An antibody Fv against a Vibrio DUF2492 family protein

The starting design was an antibody Fv, with a heavy chain (HC) and a light chain (LC), set against one helix and its neighboring strands and loops in a DUF2492 family protein from an unclassified Vibrio.

Target sequence: MAQQIHGHTVLDILSENSLTREELKSYLTEKYGKDVLFHTCQSEGLDFDTLFDFFISKQKVSCVAGKFSSCAANKCAH

Starting design: VH: QVQLLESGAVLARPGTSVKISCKASGFNFTGHITHWVKQRPGQGLEWIGGNFLAFGETMYDPKFQGRVTITADTSTSTVFMELSSLRSEDTAVYYCARDDYGRLAYWGQGTLVTVSS VL: DIQMTQSPSSLSASVGDRVTITCKASQDVGFLLSWYQQKPEKAPKSLIYYADMLSDGVPSRFSGSGSGTDYTLTISSLQPEDFATYYCLQLNIDSSTFGGGTKVEIK

In silico complex, binder last:
């Protein structure tokens, strides 16, 4: 059963926590299942790796020593 | 195993166009940015543009805007770069590369384009 | 458009030397700063990403540092296989830019 979680949920987690990519992926997998999918205002059916590559490419997250955080959540207009 | 295989060398005349292919295997290429990089003989690397098919985004360096078109064919897992109005300074090796979360981890073998008058 | 000024453009060094290469950006480039090694007639190889993270299989003698506008690649003890050209890259989808390159030659 695939649920689609809005990408803002990931940014919200990172606004409150500094996590490695692996820690974040594990957390999302444990909470929502290994088949969890994500959506943004532009795309649907994204796996975590594709969603996070988008966040990195747009610098919606920042990284210090392999730990990611979000300083300005809610970059996607709905 | 991740692999990017580019099309063969091209000899072209000024004012014409060239279309280079980059065939992806071993991964879901739509979920990664594919970048295109130019290298003139004896010179450094120059970013041309990229495509993030999962988000419907295509990006170009302003120096190439209007002359370069990046497209993809999902049925063959292939990304294309077309460069038009060729000039002698377009003689170069053209690489495709897969973006791995903010690094260019995998590269094609390069395509030599020679523009001769 | 972001300029990346890489220094030096070339250097001569001996096996065992410590080598330092710098990139200076015209503005803050965030964390997507990476380093590549290229040998003649070969595609570049990823060394460092996120300014200081080692790519898989890269020897620990390579290290990266810096933030904002000033970034450094260091080779702590140069080996024969390290004679190559090195490039920094700031990766920004709208204006990604390579540095001009640093050729490391045997002395």

Numbering runs sequentially along each chain; residues without an HC or LC label are the target's. All structures were predicted, and each outcome was inferred from a computed score for the interface, with nothing measured.

On one side, HC F52 and HC F55 lay around target F54, while HC E57 paired with K58. On the other, LC F31, LC L32 and LC Y50 covered the patch around I56, C63 and F68. Between them, HC Y101 hydrogen-bonded to R21, and HC D99 sat near the like-charged D53.

Round 1. LC F31N/L32I/Y50R was far inferior to the starting design by the score. These positions had covered I56, C63 and F68, and the variant could not be placed reliably. Trading two aromatic rings for polar groups probably suited that greasy patch poorly.

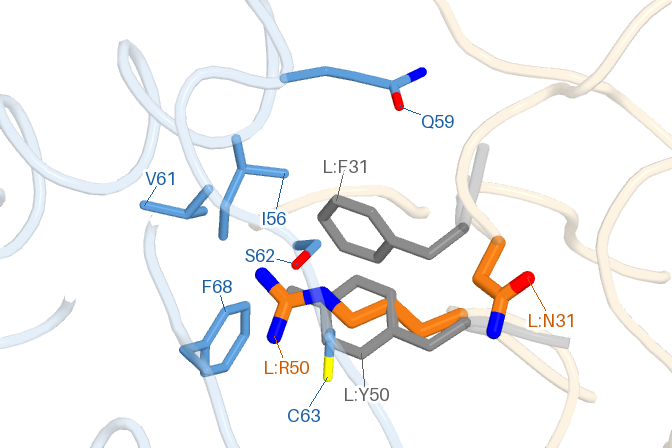
LC F31N/Y50R near target I56, C63 and F68, laid onto the earlier pose, with old side chains gray, new ones orange and target residues blue. The close-ups each come from a single predicted structure, whose polar contacts are dashed; some don't hold up in repeat predictions, and the text doesn't count them.

Round 2. HC F55Y/E57K with LC I93F also scored as far inferior, and its pose was uncertain. HC E57 had formed a salt bridge with K58, so lysine may have turned attraction into repulsion. The rings introduced beside L46 and S57 could also have contributed.

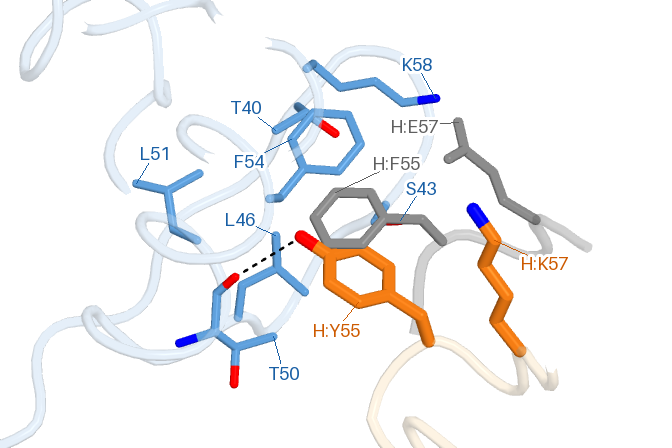
HC F55Y/E57K with target L46, F54 and K58.

Round 3. HC G31K/I33L proved far superior and became the working design. Where glycine had only grazed the target, lysine formed a salt bridge with D47 and rested against T50; leucine, like isoleucine, just brushed S57. Elsewhere, HC Y101 lost its bond to R21, but HC D99 no longer crowded D53, and LC L91 gained a backbone hydrogen bond to Q59. The added charge pair is a plausible explanation, though neither substitution was tested alone.

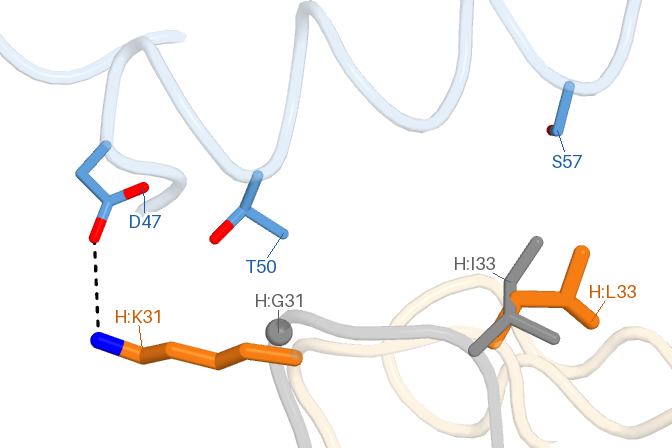
HC G31K/I33L with target D47, T50 and S57.

Round 4. HC L33Y/F52V/A54G fell far below the working design. HC F52 had leaned on target F54, and HC A54 had made a backbone hydrogen bond to S43. None of the replacements held a steady contact, and the pose shifted, taking HC F55 off S43 and L46. Valine may have been too short to replace the ring.

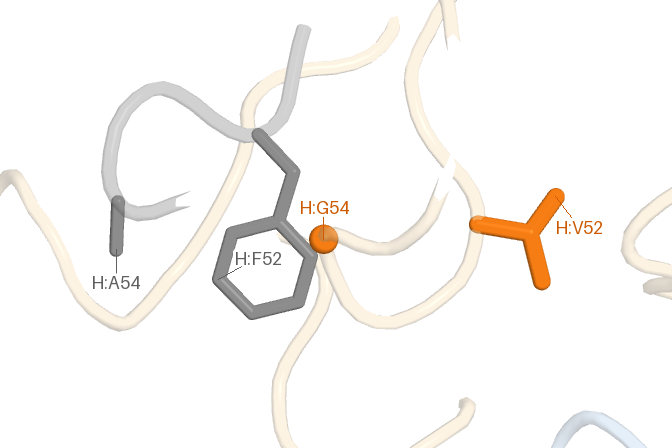
HC F52V/A54G, with the old binder laid onto the new pose.

Round 5. By the score, HC N28T/F52Y was far inferior. HC position 28 made no lasting contact either way, but tyrosine lost the packing on target F54, and neighboring contacts with S43 disappeared. This suggested little tolerance for an added hydroxyl at HC position 52.

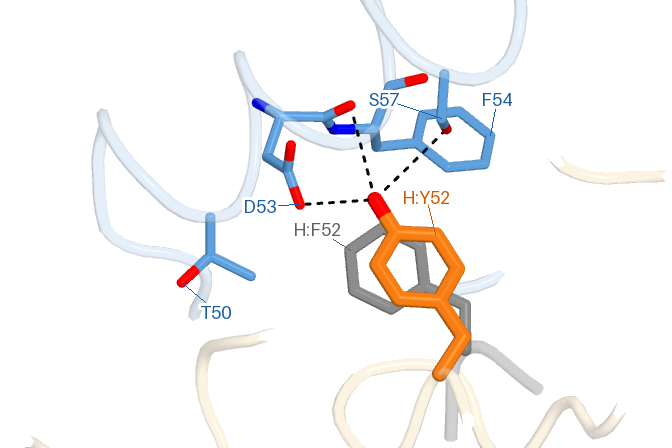
HC F52Y with target T50, D53, F54 and S57.

Round 6. LC L32A/L91T/N92G gave a much inferior score. Alanine lost leucine's contacts with I56 and Q59, threonine lost the backbone bond to Q59, and glycine only skimmed the surface. Shrinking all three side chains probably left Q59 poorly supported.

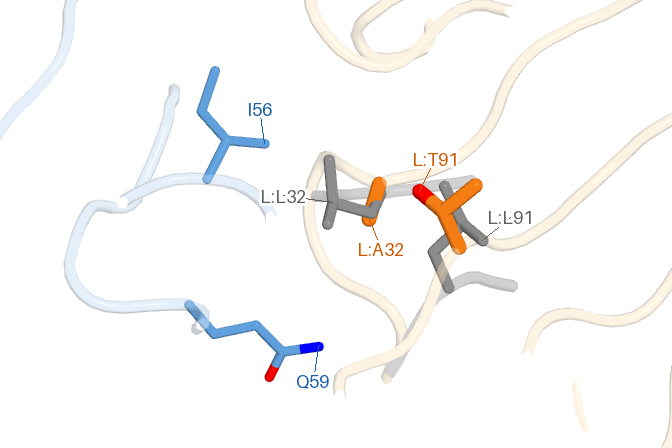
LC L32A/L91T with target I56 and Q59.

Round 7. HC Y101A/G102L with LC N92D came out far inferior, without a dependable pose. The original residues had only light contacts, with R21, D53, I56 and Q59, so lost packing explained little. Replacing glycine may have strained the HC loop.

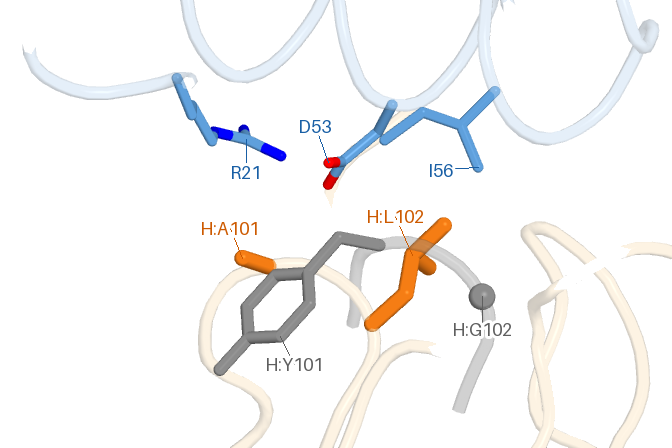
HC Y101A/G102L with target R21, D53 and I56.

Round 8. HC E57T with LC F31Y was far inferior too. Tyrosine kept the contacts with S62, C63 and F68 and hydrogen-bonded to the V61 backbone, but left I56. Threonine gave up both the K58 salt bridge and the packing on F54, and two LC contacts with Q59 vanished. Those losses apparently outweighed the new bond.

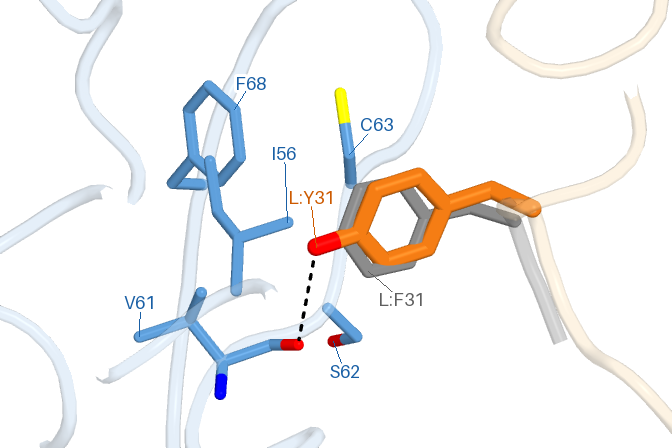
LC F31Y with target I56, V61, S62, C63 and F68.

Round 9. LC V29R/I93M was superior by the score and was carried forward. Arginine made a backbone hydrogen bond to Q59, which valine had by then only grazed, and methionine lay against S57 where isoleucine had met K58. The flexible methionine may have fitted the helix better. Valine had made the same backbone bond in the starting design, so it did not require arginine.

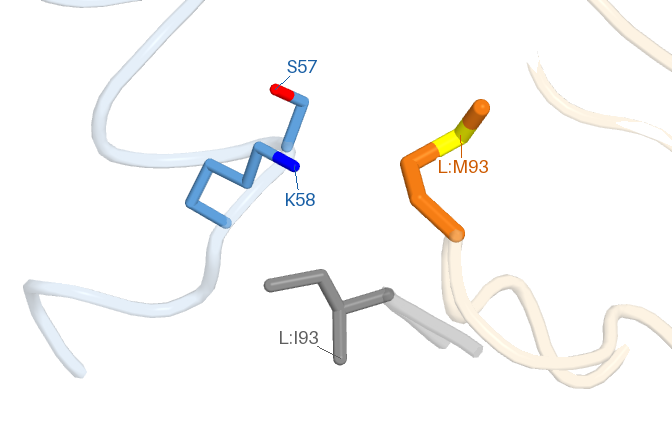
LC I93M with target S57 and K58.

Round 10. For HC Y101T with LC Y50G, the score was far inferior. Threonine improved on tyrosine's faint contacts, bonding to R21 and D53 and touching I56. Glycine, however, gave up the ring's packing on C63 and F68, while HC D99 and HC D100 approached D53. Lost nonpolar cover and charge repulsion were both plausible costs.

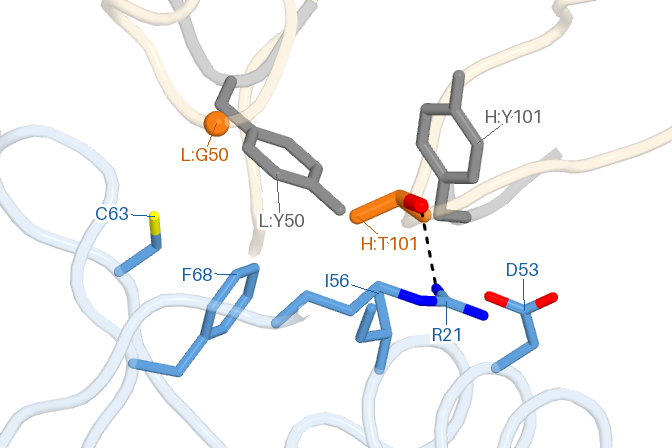
HC Y101T and LC Y50G with target R21, D53, I56, C63 and F68.

Round 11. HC L33Y/F55R ranked as far inferior and found no trustworthy pose. HC L33 had merely brushed S57, whereas HC F55 had nestled among S43, L46, T50 and F54. A charged arginine probably fitted that site badly, though the bulkier tyrosine could share the blame.

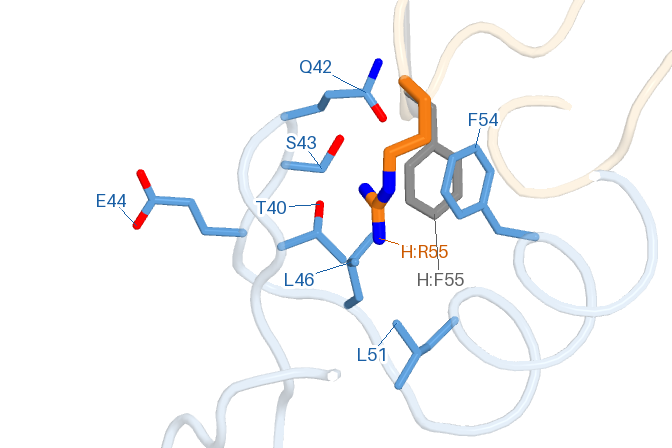
HC F55R near target S43, L46 and F54, laid onto the earlier pose.

Round 12. HC F52L/A54M with LC M93T was likewise far inferior, and its placement was unresolved. The substitutions removed the ring against D53 and F54, added bulk beside S43, and shortened the side chain on S57. Any of these might have unsettled the fit.

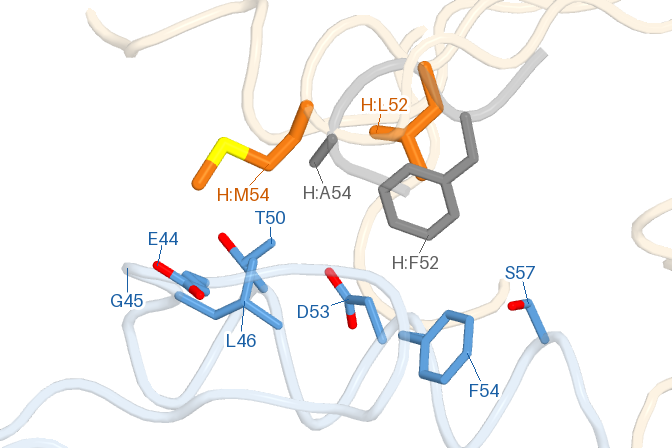
HC F52L/A54M with target L46, T50, D53 and F54.

Round 13. HC N28S/L33I with LC R29V, which restored two starting residues, scored as far inferior. Serine stayed clear of the target, isoleucine still brushed S57, and valine kept the backbone bond to Q59. Although HC E57 slipped off F54, the contacts did not explain so large a drop.

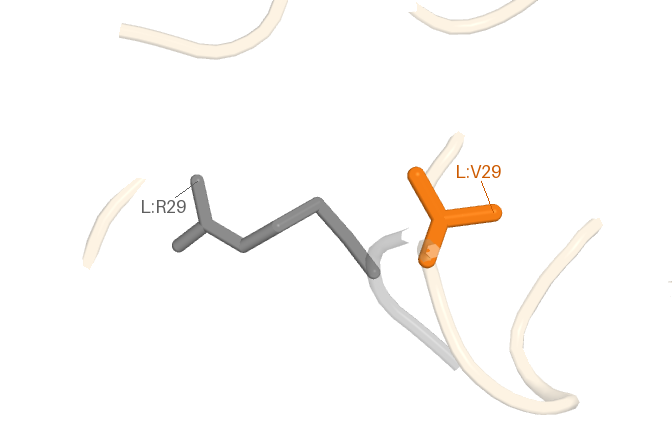
LC R29V, with no target residue close enough to be drawn.

Round 14. A far inferior score followed HC K31H/A54W with LC R29S, and no reliable pose emerged. Histidine, mostly neutral, was probably a poor stand-in for the lysine paired with D47. Tryptophan may have crowded S43, while serine's effect beside Q59 was unknown.

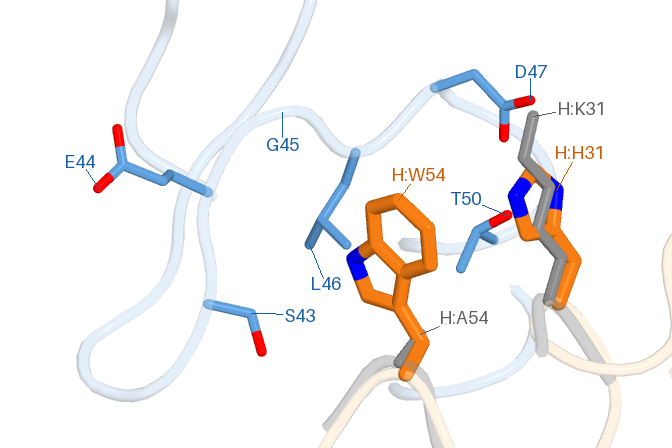
HC K31H/A54W with target S43, L46, D47 and T50.

Round 15. HC A54N/F55M was inferior, by a more moderate margin. Asparagine lost alanine's backbone bond to S43, but methionine took it over and kept phenylalanine's contacts with L46 and F54, though not T50. A flexible nonpolar chain seemed to replace the ring only in part.

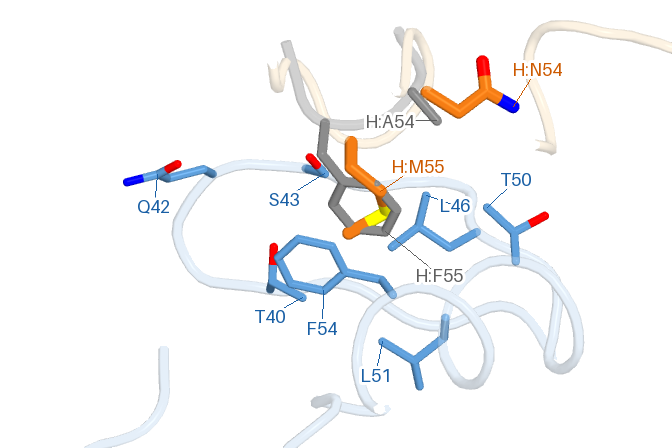
HC A54N/F55M with target S43, L46, T50 and F54.

Round 16. HC F29L/T34I/Y101Q was superior by the score and was kept. Glutamine settled against R21, which tyrosine had only grazed, perhaps because a slimmer polar chain suited that charged spot. HC positions 29 and 34 had no steady target contact before or after, but might have reshaped their loop, so the credit could not be assigned.

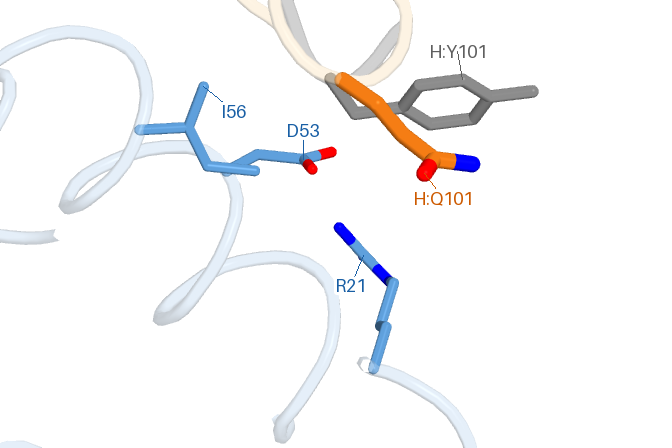
HC Y101Q with target R21, D53 and I56.

That design was the best overall, carrying HC F29L/G31K/I33L/T34I/Y101Q and LC V29R/I93M. It was far superior to the start by the score, with a confidently predicted interface.

Final design: VH: QVQLLESGAVLARPGTSVKISCKASGFNLTKHLIHWVKQRPGQGLEWIGGNFLAFGETMYDPKFQGRVTITADTSTSTVFMELSSLRSEDTAVYYCARDDQGRLAYWGQGTLVTVSS VL: DIQMTQSPSSLSASVGDRVTITCKASQDRGFLLSWYQQKPEKAPKSLIYYADMLSDGVPSRFSGSGSGTDYTLTISSLQPEDFATYYCLQLNMDSSTFGGGTKVEIK

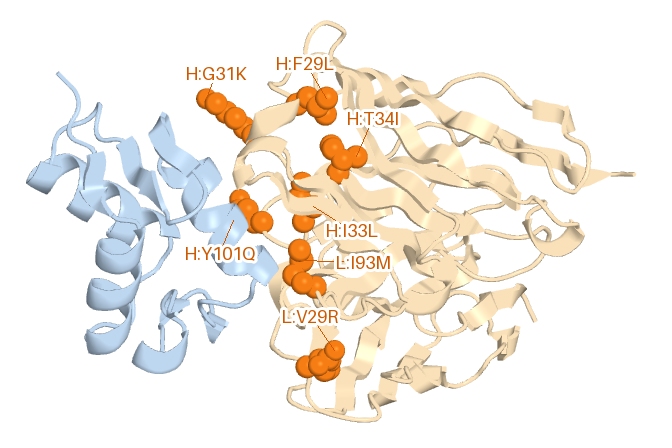
The final complex, with the target pale blue, the binder pale orange and side chains that differ from the start as orange spheres.

For this target, the predictions favored two aromatic clusters: HC F52 and HC F55 around F54 and L46, and LC F31 and LC Y50 on C63 and F68, with LC L32 covering I56. They also favored complementary charges, HC K31 facing D47 and HC E57 facing K58. Backbone hydrogen bonds ran from the small HC A54 to S43, and from LC R29 and LC L91 to Q59, while flexible side chains, HC Q101 and LC M93, met R21 and S57.

Since substitutions always came in groups, the cautions are inferences. The predictions argued against shrinking those rings or making them more polar, losing either salt bridge, adding bulk beside S43, or bringing acidic residues close to D53.